Designing a minibinder against a DUF4219 domain-containing protein from Araneus ventricosus

The target, which may be one domain of the full protein: MEIMNFARIEPLNDSNYGIWSMKIEALLDAKDLFEEVIENEEPKITENDPESVREHKAWSKKNKEAMGILVLSLTAEQAIIYKGIKKAKDIWNEIKLRFEGAVEDRKIDLMLELTSLKKSQSESIEEYLTRAQGLC

The starting binder, 80 residues long: SPSIYETAFGRLLAKNYSEEEAEEMWELVFEILDAAEGDIKKYQRKLGRFILKVEINPDNVEELLEELRELLEEVKEDAQ

This is the structural model for those sequences.
């Protein structure tokens, strides 16, 4: 892991959510964090079940690491918005809610949709563009 | 058609590479997206790792280009 180059990662902004989310998801996945702390639910602690406590401890360690990665990928101003949120999953989803559909990221998403739909069915270009405009 | 500089991805490439290098990477990514069609999500994490490498460790251009070429071959084989 090349932690010394982490500072080169452009912080999230109004124009880069698409690629920011792709590379941060890939980073979290490479560290075995994304599935466990973003996709999955926090494991339940059951009384008189030491295995449930150990599972939660393992999750908590991964959650803290994922939180650190997410916060470091934000500006200080943005990190304040999410202060007090304790689960990486909740920060990730809040960022997604706030930034999904940004104009610049929408252009790369539109390219993906245009390529996909043009090749996979007989939809006309005009019909495709009308549907893609609805994504704005 | 969209300009390479109108996307955050294109601007990332332009920040790290010469015009020729950025265009080559851009064209490979476009070919990958085109070949993947409706299955783009299947390759999203590999594209994400590429984007991350460009930002964190951009210097080995030939290794990065070969990574894209290998992904393109994977997408084409999966599409048959």
């Amino acid at each position: 892991m090349e932690i010394m180059n982490f500072a080169r990662i452009e912080p999230l902004n109004d124009s880069n959510y698409g690629i920011w989310s792709m590379k941060i998801e890939a980073l979290l996945d490479a560290k075995d964090l994304f599935e466990e702390v973003i996709e999955n639910e926090e494991p339940k602690i059951t009384e008189n079940d030491p295995e449930s406590v150990r599972e939660h401890k393992a999750w908590s360690k991964k959650n803290k690491e994922a939180m650190g990665i997410l916060v470091l990928s934000l500006t200080a101003e943005q990190a304040i918005i999410y202060k007090g949120i304790k689960k990486a999953k909740d920060i990730w989803n809040e960022i997604k809610l706030r930034f999904e559909g940004a104009v610049e990221d929408r252009k790369i998403d539109l390219m993906l949709e245009l390529t996909s739909l043009k090749k996979s069915q007989s939809e006309s270009i005009e019909e495709y563009l009308t549907r893609a405009q609805g994504l704005c | 058609s969209p300009s390479i500089y109108e996307t955050a991805f294109g601007r990332l490439l332009a920040k790290n590479y010469s015009e020729e290098e950025a265009e080559e990477m851009w064209e490979l990514v476009f070919e990958i997206l085109d070949a993947a069609e409706g299955d783009i999500k299947k390759y999203q994490r590999k594209l994400g790792r590429f984007i991350l490498k460009v930002e964190i460790n951009p210097d080995n251009v030939e290794e990065l280009l070969e990574e894209l070429r290998e992904l393109l071959e994977e997408v084409k084989e999966d599409a048959q």

The site centres on a target helix carrying hydrophobic I19, M22, A26 and L27, basic K23, and acidic E25 and D29. The starting binder lays its third helix along this surface and reaches target R8, I9 and E10, while its first two helices add contacts near target I19 and M111. The structures and binding effects described here may be plausible, but all are computed and none is measured. Every substitution is in the binder, and each variant is built from and compared with the incumbent, the best design so far.

1. A14K puts a lysine on the first helix, where alanine has no lasting contact with the target. The variant is predicted to bind worse and is dropped. Its placement on the target is uncertain, and the contacts offer no explanation.

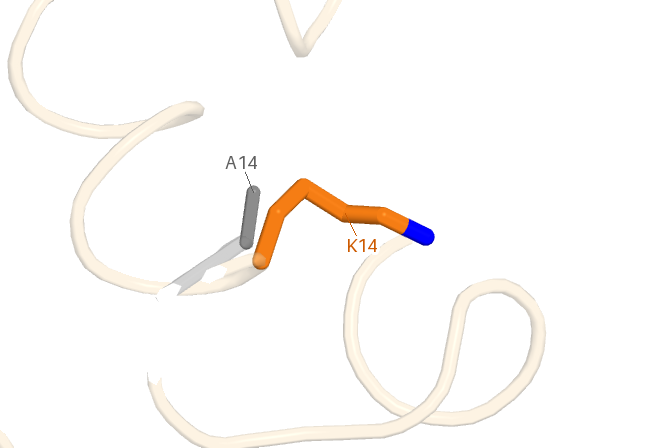
A14K, with the old side chain gray and the new one orange; target residues, blue in the close-ups, are here too distant to be drawn. These views use one predicted model apiece and draw its polar contacts as dashes; the text goes by what most predictions agree on, which may be fewer bonds.

2. E55Y replaces a third-helix glutamate that forms a salt bridge with target K23, lies against target R8, I9 and E10, and hydrogen bonds to R8 and E10. Predicted affinity decreases, and the starting design stays. No reliable binding mode emerges. Tyrosine removes a like charge beside target E10, but losing the partner for K23 probably costs more.

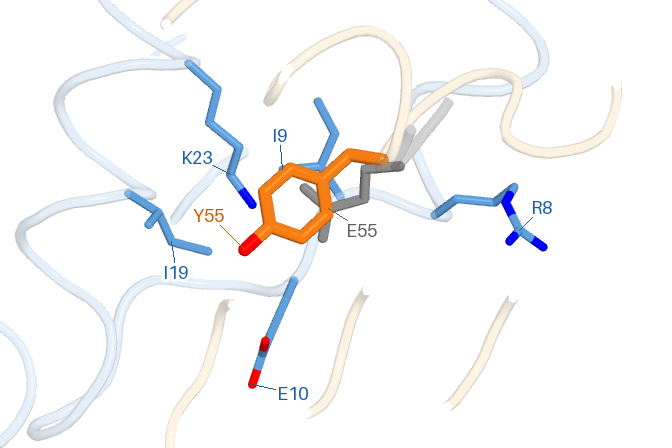
E55Y with target R8, I9, E10, I19 and K23.

3. Y5F+A14K+Y17F changes two first-helix residues and one in the following loop, none in steady touch with the target. The combination is predicted to bind better and becomes the incumbent. The new side chains make no stable contacts either, but the binder shifts: its R49 gains a salt bridge to target D29, while its E55 and P58 stop resting on target R8. The benefit seems indirect and cannot be assigned to one substitution, although A14K, a predicted loss alone, is evidently acceptable in this company.

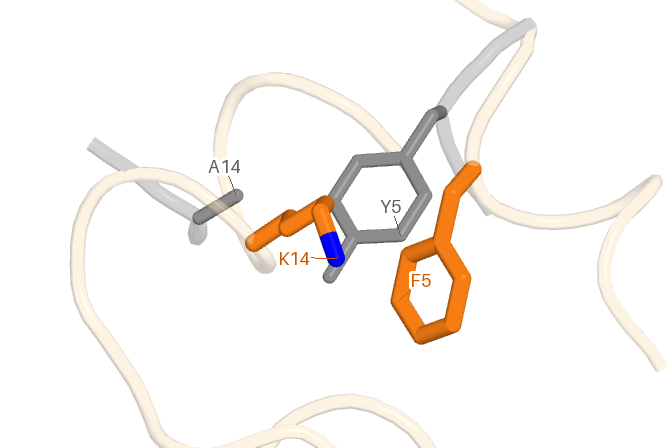
Y5F and A14K, with no target residue near enough to draw.

4. E55Q turns the glutamate that lies against target I9 and pairs with target K23 into an amide. The result is a large predicted loss, so glutamate stays. The model cannot place this variant with confidence. Since glutamine keeps nearly the same shape, the negative charge is probably what matters.

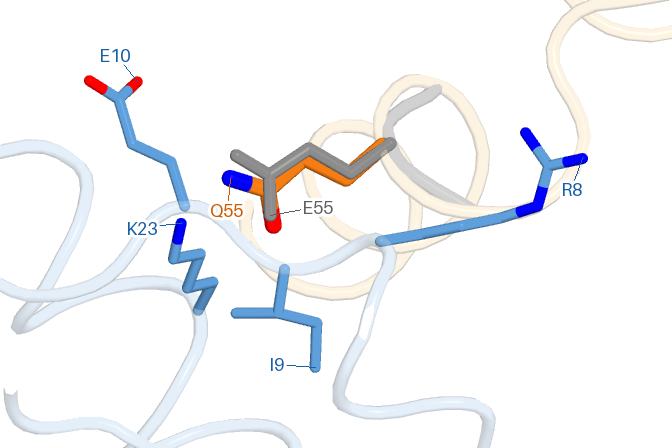
E55Q beside target R8, I9, E10 and K23.

5. Q44L+L47A alters two third-helix residues that both touch target M22, with Q44 also hydrogen bonding to target E25. By the model, the variant is far less likely to bind, and it is discarded. Its position is poorly defined. Leucine cannot make the side-chain hydrogen bond and alanine would cover less of the methionine, so either could be responsible.

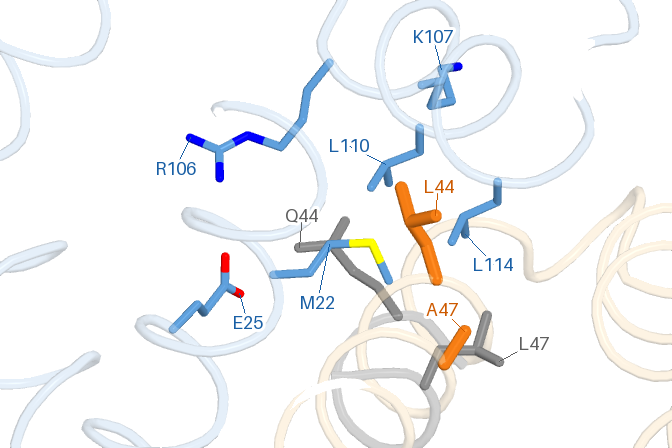
Q44L+L47A with target M22, E25, R106, K107, L110 and L114.

6. T7I+M25Q changes one residue in each of the first two helices, neither with a persistent target contact. Predicted affinity increases, and both are carried forward. Binder I7 now meets target M111, while binder Q25 remains unengaged. In the shifted pose, binder F5 settles on target G18 and M22, binder E6 hydrogen bonds to target Y128, and binder A8 leaves target N16. Added hydrophobic packing is a plausible cause, though neither substitution is tested alone.

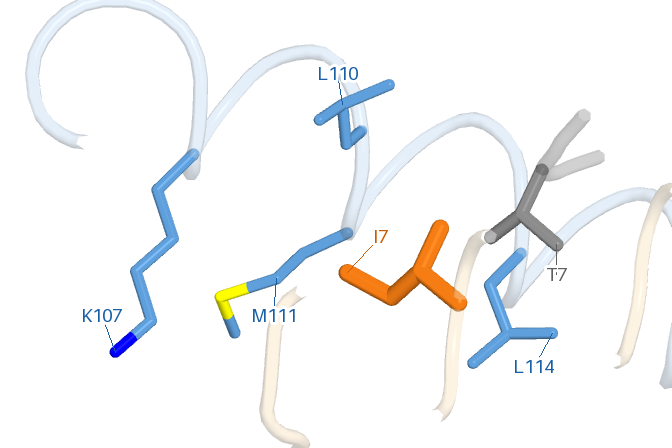
T7I with target K107, L110, M111 and L114.

7. I7T+K14A+L52G reverses two earlier substitutions and strips a third-helix side chain. Binder I7 touches target M111, binder K14 has no regular partner, and binder L52 sits against target K23, A26 and L27. The set is predicted to be very damaging and is not kept. No dependable complex results. Glycine would both empty a hydrophobic contact and weaken the helix, but the reversions may contribute too.

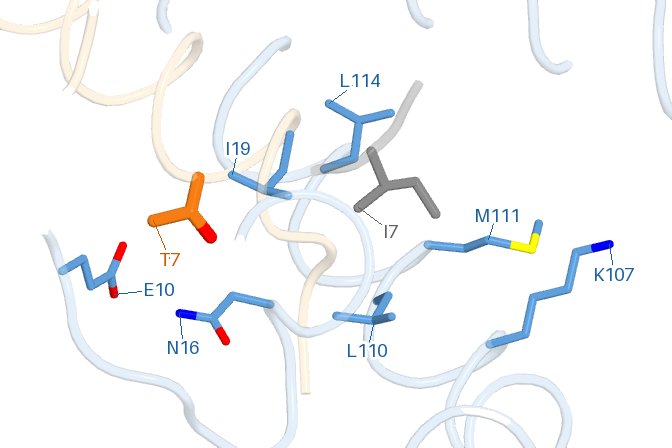
I7T with target E10, N16, I19, K107, L110, M111 and L114.

8. E19R+R49I reverses a second-helix charge that makes no steady target contact and replaces the arginine paired with target D29. Predicted affinity decreases sharply, leaving the incumbent in place. The binder's orientation becomes uncertain. Losing the salt bridge could account for this, but its effect cannot be separated from the charge reversal.

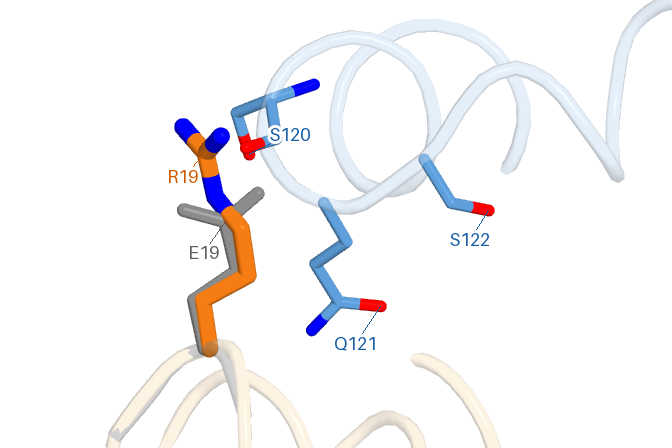
E19R with target S120, Q121 and S122.

9. G10Q gives a side chain to a first-helix glycine that has no stable contact with the target. The variant is predicted to bind far better and takes over as incumbent. Glutamine finds no consistent partner, but the pose adjusts: binder F5 gains target I19, binder E55 packs against target I9, and binder E6 loses its hydrogen bond to target Y128. Replacing glycine may steady the helix and seat its neighbours better, though the contacts alone hardly explain so large an effect.

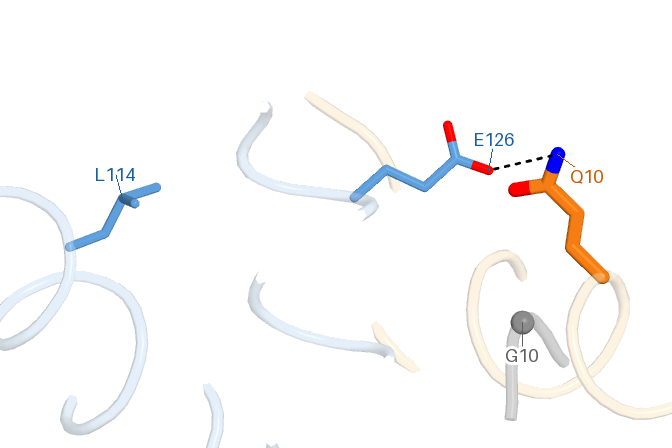
G10Q with target L114 and E126.

10. K14R+R49I replaces a lysine with no lasting target contact and an arginine that by now only grazes target A26 and D29. The pair is predicted to be tolerated, with essentially no change, and is not adopted. Binder R14 hydrogen bonds to target Q121 but lies against the like-charged target K118, effects that may cancel. Binder I49 just brushes target M1 and A26, and binder I7, Q10 and I56 pick up target K107, L114 and I3, respectively. Extra contacts need not bring a predicted gain, and binder R49 appears dispensable in this setting.

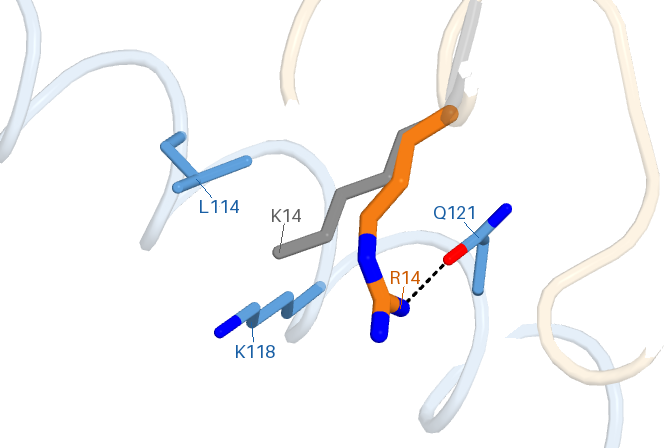
K14R with target L114, K118 and Q121.

11. I4D puts an acid in place of a first-helix isoleucine that rests on target V103 and K107. This is predicted to bind far worse, and isoleucine is retained. The aspartate does form a salt bridge with target R106, but the binder moves and its I51 loses target M22. The new ion pair seems a poor exchange for hydrophobic packing.

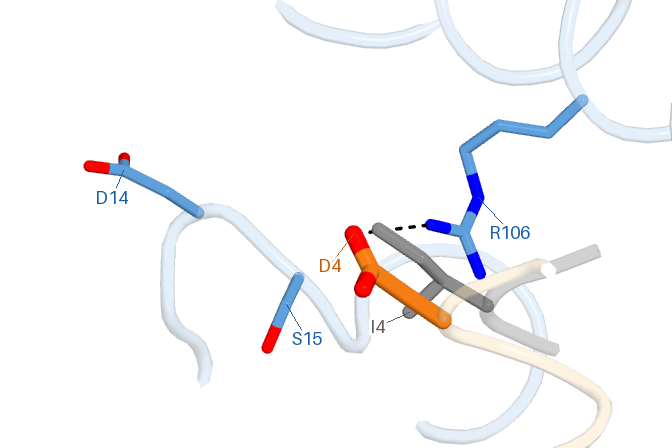
I4D with target D14, S15 and R106.

12. F5L+V54L+E55R changes the phenylalanine covering target G18, I19 and M22, a valine without a steady contact, and the glutamate paired with target K23. A large predicted loss follows, and none of the three is kept. The model finds no convincing arrangement. Removing the ring and putting a positive charge near K23 are both reasonable suspects.

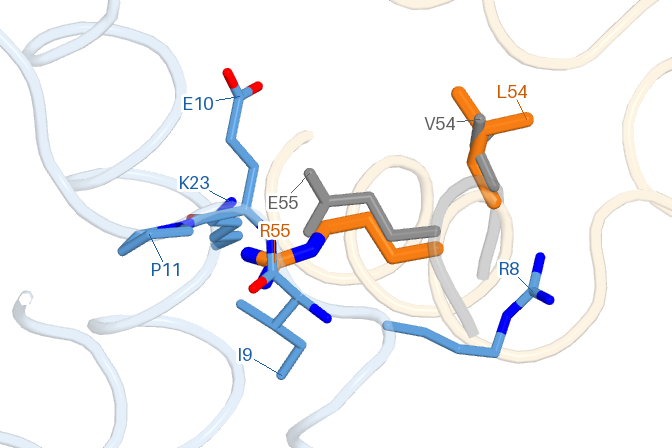
E55R and V54L with target R8, I9, E10, P11 and K23.

13. F5M alone exchanges the ring on target G18, I19 and M22 for a flexible hydrophobic chain. By the model, binding is much less likely, so phenylalanine remains. The variant has no well-defined pose. Hydrophobicity alone appears insufficient here, perhaps because a flat, rigid ring better fits the surface left open by the target's glycine.

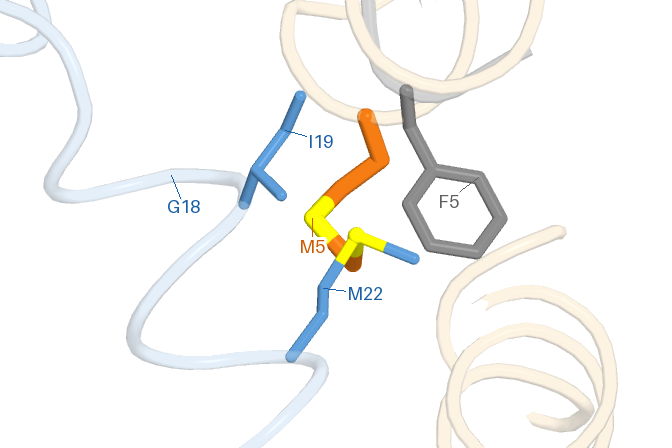
F5M with target G18, I19 and M22.

14. R45N shortens and neutralizes the third-helix arginine that forms salt bridges with target E25 and D29. Predicted affinity decreases steeply, and the incumbent stands. Where the variant would sit is unclear, but asparagine presumably lacks both the reach and the charge to engage this acidic patch.

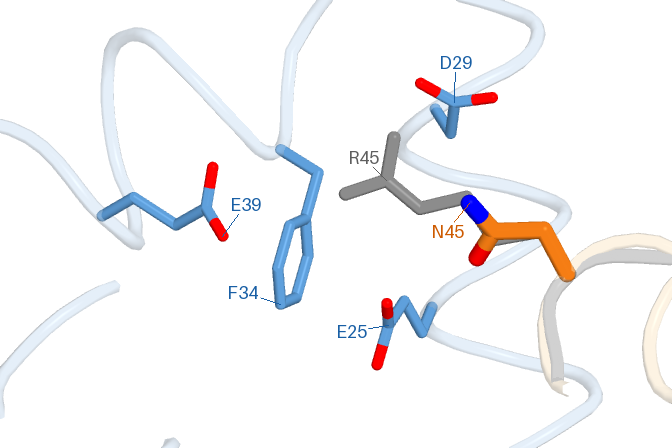
R45N with target E25, D29, F34 and E39.

15. E55R, now on its own, reverses the charge of the residue that pairs with target K23, touches target I9 and hydrogen bonds to target R8 and E10. It is predicted to be damaging and is set aside. The binder adopts a different pose, with its R55 contacting target S21 and M22, hydrogen bonding to S21 and forming a salt bridge with target E25. Repulsion from K23 may drive it into this less favorable arrangement.

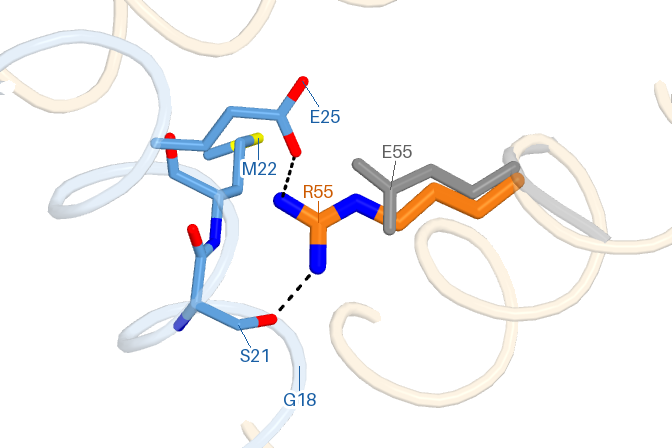
E55R with target G18, S21, M22 and E25.

16. E55W places a bulky aromatic group where the same glutamate meets target I9 and K23. The variant is predicted to bind much worse and is rejected. It cannot be placed reliably. Tyrosine, glutamine, arginine and tryptophan differ widely, but all lack the carboxylate, which is the simplest explanation for their predicted losses.

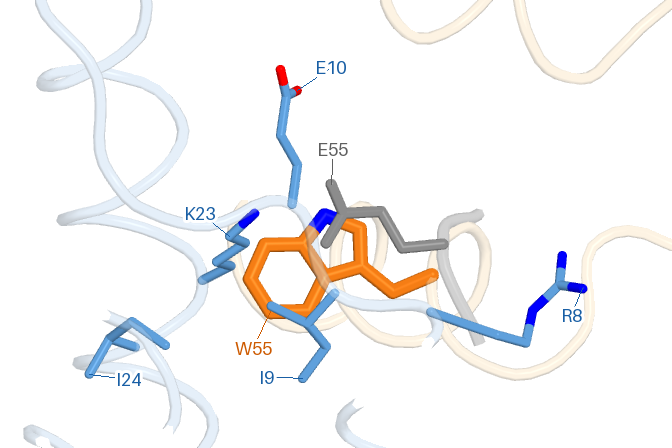
E55W with target R8, I9, E10, K23 and I24.

The best design overall is variant 9, which carries Y5F+T7I+G10Q+A14K+Y17F+M25Q. It is predicted to bind far better than the start, and its interface is modelled with confidence.

Its sequence: SPSIFEIAFQRLLKKNFSEEEAEEQWELVFEILDAAEGDIKKYQRKLGRFILKVEINPDNVEELLEELRELLEEVKEDAQ

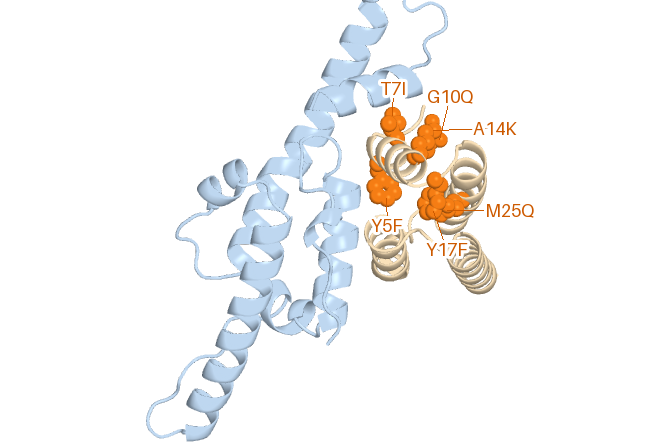
The final complex, with the target pale blue, the binder pale orange and the side chains that differ from the start as orange spheres.

The predictions favor a hydrophobic centre flanked by matched charges. On the binder's third helix, L47, I51 and L52 supply aliphatic side chains to cover target I19, M22, K23, A26 and L27, while binder I56 reaches target M4, N5 and I9. At one end, binder position 55 calls for glutamate opposite target K23. At the other, position 45 calls for arginine opposite target E25 and D29, with binder Q44 adding a hydrogen bond to E25. Support for binder Q44, L47 and L52 comes from combined substitutions, and for I51 and I56 from modelled contacts alone.

On the first helix, the predictions favor phenylalanine at position 5 over target G18, I19 and M22, a hydrophobic isoleucine at 4 against target V103 and K107, and glutamine rather than glycine at 10, even without a steady contact. They argue against neutralizing binder R45 or E55, reversing the charge at 55, giving up the ring at 5, or trading hydrophobic packing for a new salt bridge.